Designing an antibody against an HSF-type DNA-binding domain

How does an antibody hold a surface that mixes opposite charges with greasy side chains? The target, an HSF-type DNA-binding domain-containing protein from Brassicaceae, offers helices and loops where acidic, basic and nonpolar groups all lie exposed. Covering nonpolar surface generally helps binding, whereas stripping water from a charge is costly unless a suitable partner takes its place.

Target sequence: MALNFPKGVSVFHMRIYKVVEDPSSDSVISWGKDNNSFVIWNLEEFTRRDIVGDFDCSRFSEFRSELRYYGFKRIKKGSGELEYGNEDFVRGQPERLKTMMIKAWRKNKAKFKARKAAEELQRLQI

Starting antibody Fv: VH: QVQLKESGPGLVAPSQSLSITCTVSGFSLSDYSVNWIRQPPGKGLEWLGMIWRRGKKNYNSALKSRLSITKDNSKSQVFLKMNSLQTDDTARYYCARSGKRLFGGNGIAYWGQGTLVTVSA VL: DIQMTQTTSSLSASLGDRVTISCRASHDILGLLNWYQQKPDGTLKLLIYYLDNLQSGVPSRFSGSGSGTDYSLTISNLEQEDVATYFCQQNSGETWTFGGGTKLEIK

The two are predicted to dock like this:
């Protein structure tokens, strides 16, 4: 079945959902057990296929920063797996990506405003 | 200082192809995407497409079959090719750079002066 | 592609007025909207990015607002230098689109 995303969903969120859902990539990256996360099973093959390039990233460290910016959190279960998730990143519910975007944009905008305010206070110091 | 400059043919006959070169300075094409935008005389702005820093492309859906955007990072040049020109392709063509985070809500802050392309028999 | 509509193609106003220019998207763009000024000489300038952030060097009398599909640019205390055409532009989708523009003139 073709994936149906609401129009106006961020390209990042749409692309990550597509990559995770694609069965041809399951040995490298797929849904986690709880269907609200994804796991990178094989980082070497993930890198060799240049999957980060689909997100306009050059290296994995940059991709991790983008995941955080767009609302993903690292999930640590003690096994050492590279797992990332969000309560609104749900298998079978691509419409929830809009909620994920809104929360991420609000958080990022608040951080930007706080940073600008701190910079202004620093400039006014004597 | 970020600069973009378009160089195109000026006058082109109908049914021919358009080639425009955008030469950039003050930044690396490996770090930023570049957009192509056109404006017919007396009309509004039309986004044509973009090339990502890593070479992927997105195109205006109505024009996609006629457009090709490529670049050469080492020469600091971005190329627009448009096939099958008609008189309504007469416009000023701009290249322009957006912010570093392509999907992060940045605007198109740096524009070239644009180059006029007239399509006439 | 997401269509962007500026239903008002031209406006006339007096110096010192507050002017609002509207922009509507065919789909929710989640505030991923920019505003541009094109002076009569053709020069283009980014005014506002990501809904309501002023680009460096843009006077604080310019402001952006909106949500969902409905967005506005407000110019308070209108000045002669504000004679221009104003374009909205979305960068929410894989393709980007401009509105048709609104020409602002001073009476």

Antibody residues carry H: for the heavy chain or L: for the light chain, and target residues have no prefix. Numbering is sequential along each chain. Every structure and outcome here is a computed estimate, plausible perhaps, but never measured. Each variant is built on the running best, which is initially the starting design.

Variant 1. H:W52->Y changes a CDR-H2 tryptophan that rests against R15, D54 and D56. The binder bearing it is predicted to outperform the running best, and the edit is kept. Tyrosine touches only D56, while neighbouring H:R53 and H:R54 gain backbone hydrogen bonds to that aspartate and H:F103 loses its bond to Y70. The smaller ring probably lets the loop settle around D56.

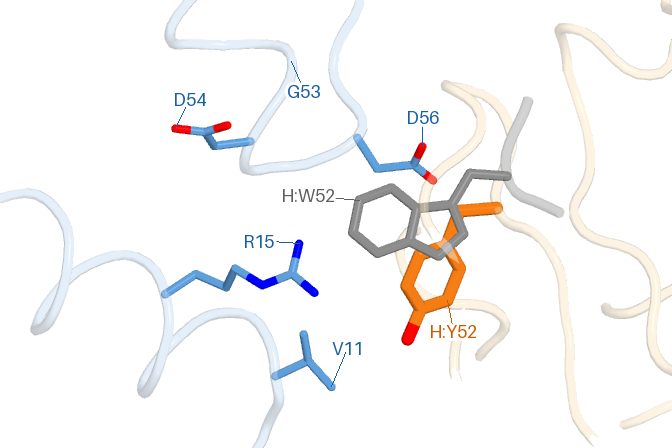
H:W52->Y beside target R15, D54 and D56, with the old side chain gray, the new one orange and target residues blue. Dashes in these pictures mark polar contacts in a single prediction; the text counts only contacts that most of the models share.

Variant 2. H:G104->S adds a side chain to a CDR-H3 glycine that has no lasting target contact in the running best. The variant is expected to lose affinity, so glycine stays. Serine finds no steady partner either, and the salt bridge from H:K56 to D54 disappears. In this setting the edit may disturb the pose while offering nothing in return.

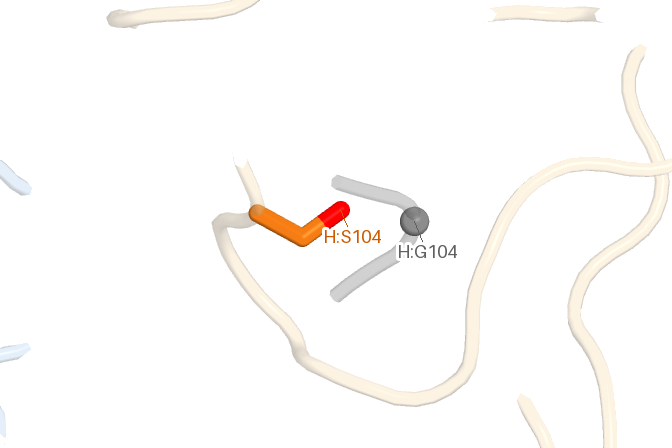
H:G104->S, with the old binder laid onto the new pose and no target residue near enough to draw.

Variant 3. L:G31->F puts an aromatic ring on a CDR-L1 glycine that makes no consistent contact. The predicted binding outlook is positive, and the edit is carried forward. Phenylalanine lies against W105, on a target helix. The likely benefit is the burial of two nonpolar ring surfaces against each other.

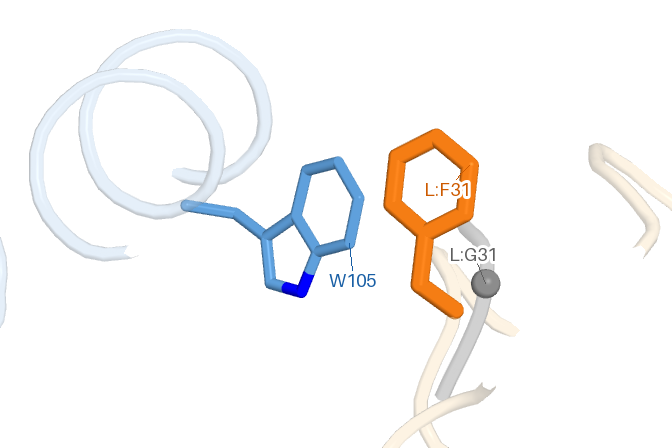
L:G31->F beside target W105.

Variant 4. H:G104->S is tried with L:F31 in place, the glycine still lacking a steady partner. Computationally, this binder compares unfavorably with the running best and is dropped. Serine now touches Y69 and hydrogen-bonds through its backbone to Y70, but L:F31 and L:L51 both lose W105. The gains near the tyrosines seem not to repay that loss.

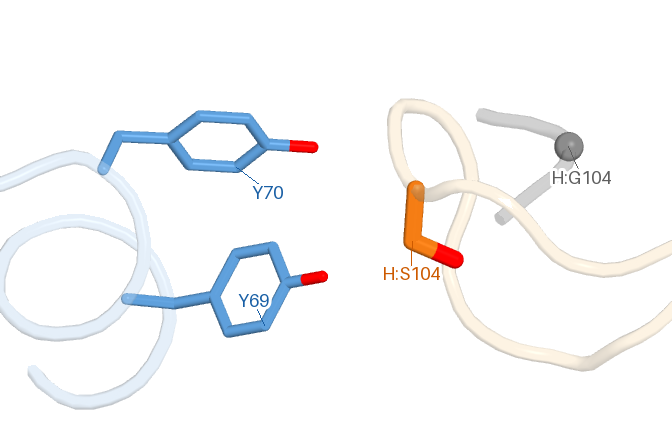
H:G104->S beside target Y69 and Y70, with the old binder laid onto the new pose.

Variant 5. H:R54->L replaces a CDR-H2 arginine that forms a salt bridge with D50, contacts D56 and hydrogen-bonds to the backbone of C57. By the model's reckoning this is a weaker binder, so arginine stays. Leucine keeps the backbone bond to D56 and lies along D56, C57 and S58. In this background, nonpolar contact apparently cannot make up for the lost polar links.

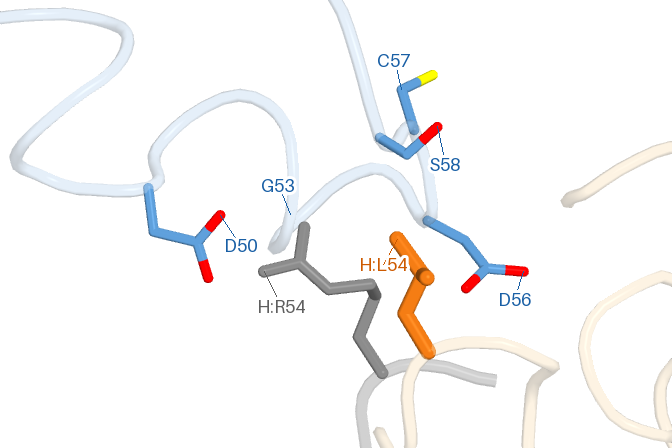
H:R54->L beside target D50, D56, C57 and S58.

Variant 6. L:L30->G removes a CDR-L1 side chain that leans on K98, M101 and I102. Its predicted standing is above the running best, which it replaces. Glycine only grazes K98, but across the interface H:F103 gains contact with R15 and a backbone hydrogen bond to D56, and H:R54 settles against C57. The local contacts do not explain the gain; perhaps removing bulk lets the whole antibody sit better.

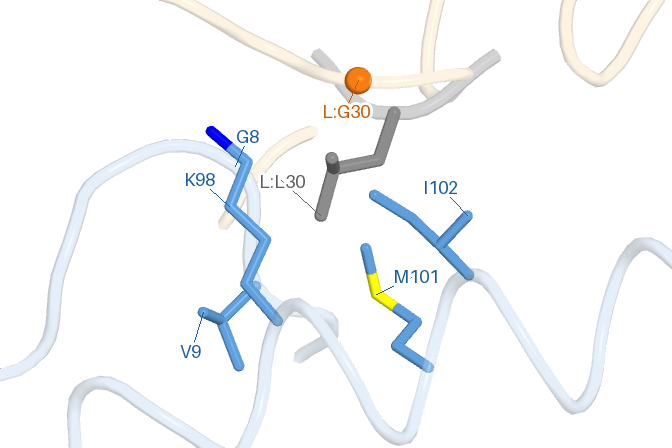
L:L30->G beside target K98, M101 and I102.

Variant 7. L:Y49->F takes the hydroxyl from a framework tyrosine that just brushes F112. The binder is predicted to perform like the running best, and the edit is not adopted. Phenylalanine has no persistent target contact, which suggests that the position is too peripheral for the hydroxyl to matter.

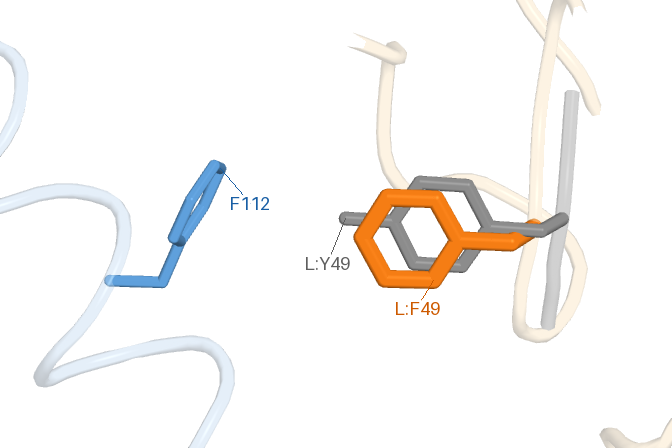
L:Y49->F beside target F112.

Variant 8. H:R54->Y puts a ring in place of the arginine that engages D50, D56 and C57. The variant is expected to lose affinity and is set aside. Tyrosine rests on G53 and gives up both the salt bridge and the hydrogen bonds. A rigid, uncharged ring presumably follows this acidic stretch poorly.

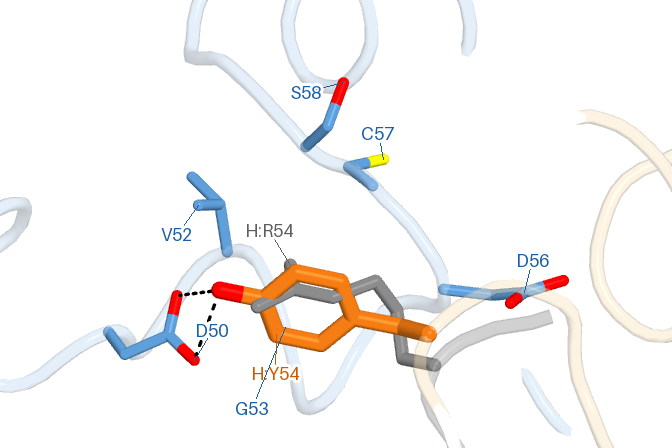
H:R54->Y beside target D50, G53, D56 and C57.

Variant 9. H:R101->S shortens a CDR-H3 arginine that pairs with E66 and lies against Y69. The modelled binding outlook is neutral, so the running best stands. Serine scarcely reaches Y70, and the salt bridge from L:D28 to K98 is lost along with the one to E66. These ion pairs may be worth little more than the hydration they displace.

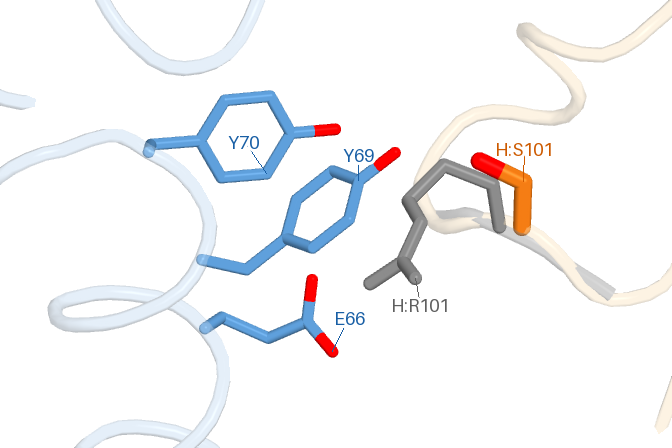
H:R101->S beside target E66, Y69 and Y70.

Variant 10. H:G104->S is made in the design carrying L:G30, where H:G104 again has no stable contact. Computationally, it binds comparably to the running best and is not retained. Serine hydrogen-bonds to Y70, while H:L102 loses contact with D56 and H:F103 loses its backbone bond there. Gains and losses appear to cancel, so the cost of this edit seems to depend on the surrounding design.

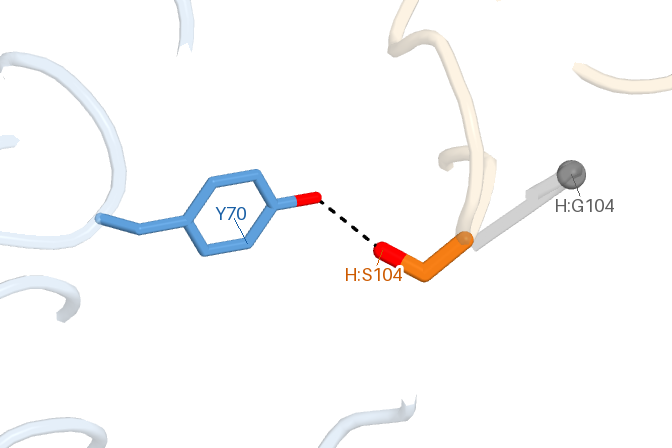
H:G104->S beside target Y70.

Variant 11. H:R53->K alters a CDR-H2 arginine that hydrogen-bonds with D56 and forms a salt bridge with E62. The model rates it as good a binder as the running best, which remains unchanged. Lysine loses the bond to the backbone of D56, but keeps the salt bridge and the bond from its own backbone. A flexible positive side chain is probably enough here.

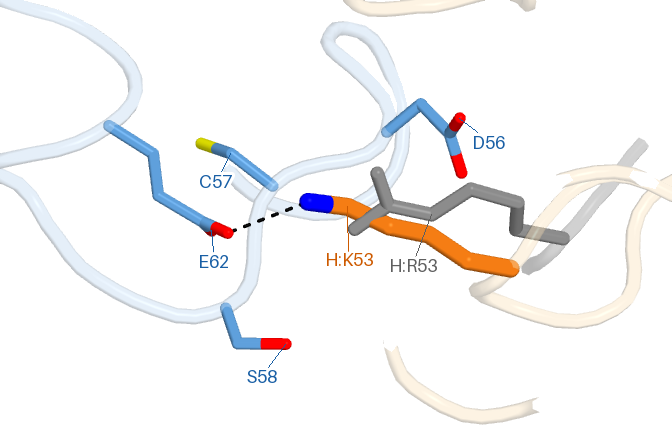
H:R53->K beside target D56 and E62.

Variant 12. H:Y52->K exchanges the ring resting on D56 for a positively charged chain. Its predicted standing is far below the running best, and tyrosine stays. Lysine still touches D56 but brings its charge close to R15, and H:F103 loses V11 and F12. Repulsion and poorer nonpolar packing are the likely causes: an aspartate need not welcome a cation when an arginine lies nearby.

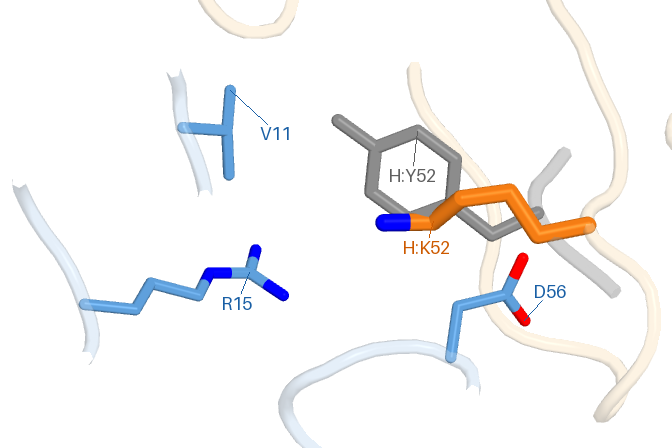
H:Y52->K beside target V11, R15 and D56.

Variant 13. L:S92->R enlarges a CDR-L3 serine that hydrogen-bonds to the backbone of G8. The binder is predicted to underperform the running best by a wide margin and is discarded. Arginine touches G8 and bonds to the backbone of V9, but H:F103 parts from D56 and L:I2 from K7. Fitting a long, charged side chain against this loop may displace other parts of the interface.

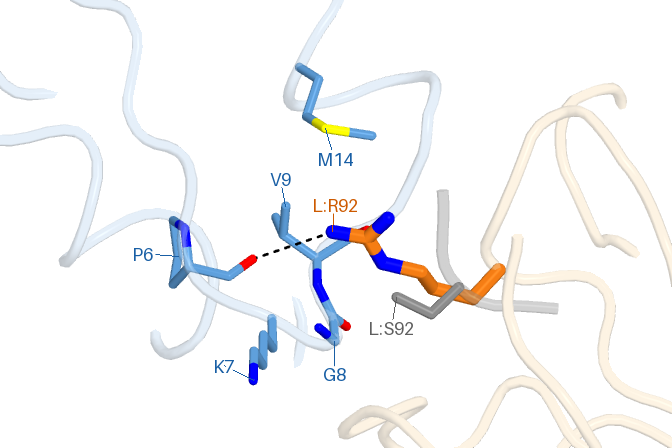
L:S92->R beside target K7, G8 and V9.

Variant 14. H:F103->L trims a CDR-H3 residue that contacts V11, F12, R15, F55 and D56. The variant is expected to gain affinity and becomes the running best. Leucine gives up R15 and the backbone bond to D56 but keeps the other packing. R15 now touches H:Y52, hydrogen-bonds with H:N58 and is no longer close to positive H:K56. Leucine plausibly covers the nonpolar patch while leaving R15 room for better partners.

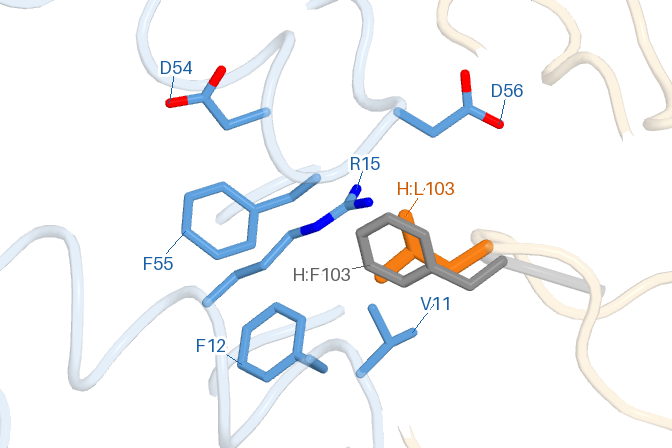
H:F103->L beside target V11, F12, R15, F55 and D56.

Variant 15. H:R54->L is tried alongside H:L103, with the arginine contacting D50, D56, C57 and S58. The predicted binding outlook is neutral, and arginine is retained. Leucine again lies along D56, C57 and S58 with its backbone bond intact, and L:E94 gains packing against R15. Its local contacts match those in variant 5 and do not explain the different outcome; the need for arginine apparently depends on the rest of the interface.

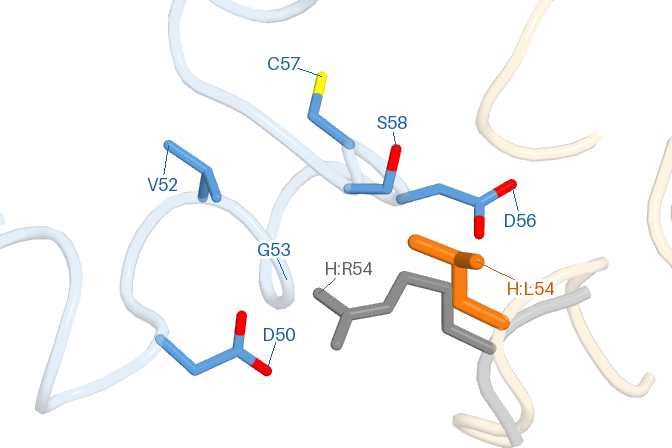
H:R54->L beside target D50, D56, C57 and S58.

The best design overall is variant 14, carrying H:W52->Y + L:G31->F + L:L30->G + H:F103->L. It is predicted to bind far better than the start, and its interface is modelled with confidence.

Final sequence: VH: QVQLKESGPGLVAPSQSLSITCTVSGFSLSDYSVNWIRQPPGKGLEWLGMIYRRGKKNYNSALKSRLSITKDNSKSQVFLKMNSLQTDDTARYYCARSGKRLLGGNGIAYWGQGTLVTVSA VL: DIQMTQTTSSLSASLGDRVTISCRASHDIGFLLNWYQQKPDGTLKLLIYYLDNLQSGVPSRFSGSGSGTDYSLTISNLEQEDVATYFCQQNSGETWTFGGGTKLEIK

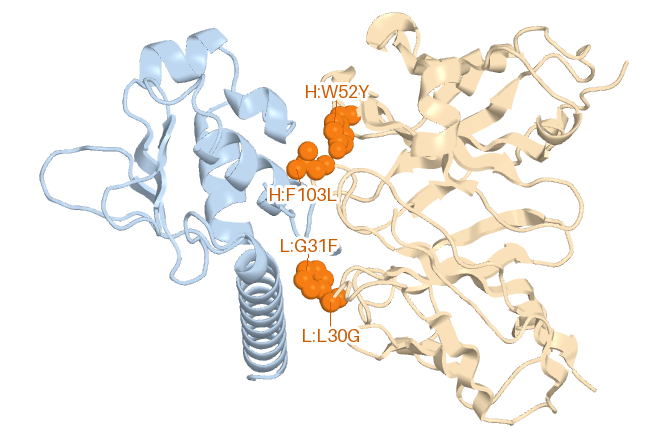
The whole final complex, with the target pale blue, the binder pale orange and side chains that differ from the start as orange spheres.

What does this target want from a binder? At its acidic surface, the predictions favor a basic CDR-H2 that hydrogen-bonds around D56. H:R53 pairs with D56 and E62, H:R54 with D50, and H:K56 with D54. Lysine serves equally at H:53, while at H:54 leucine matches arginine only in the final background and tyrosine falls short. The basic R15 takes neutral or acidic partners: H:Y52, H:N58 and L:E94.

On the nonpolar surfaces, the predictions favor fit over size. Leucine beats phenylalanine at H:103, against V11, F12 and F55, much as tyrosine beats tryptophan at H:52. CDR-L1 does best with glycine at L:30 and phenylalanine at L:31, which covers M101, I102 and W105 in the final model. The salt bridge from H:R101 and the hydroxyl of L:Y49 look dispensable.

The predictions argue most strongly against a positive charge at H:52, next to R15, and against arginine in place of the small serine at L:92, next to G8. They also favor leaving H:104 as glycine, since serine there is at best neutral.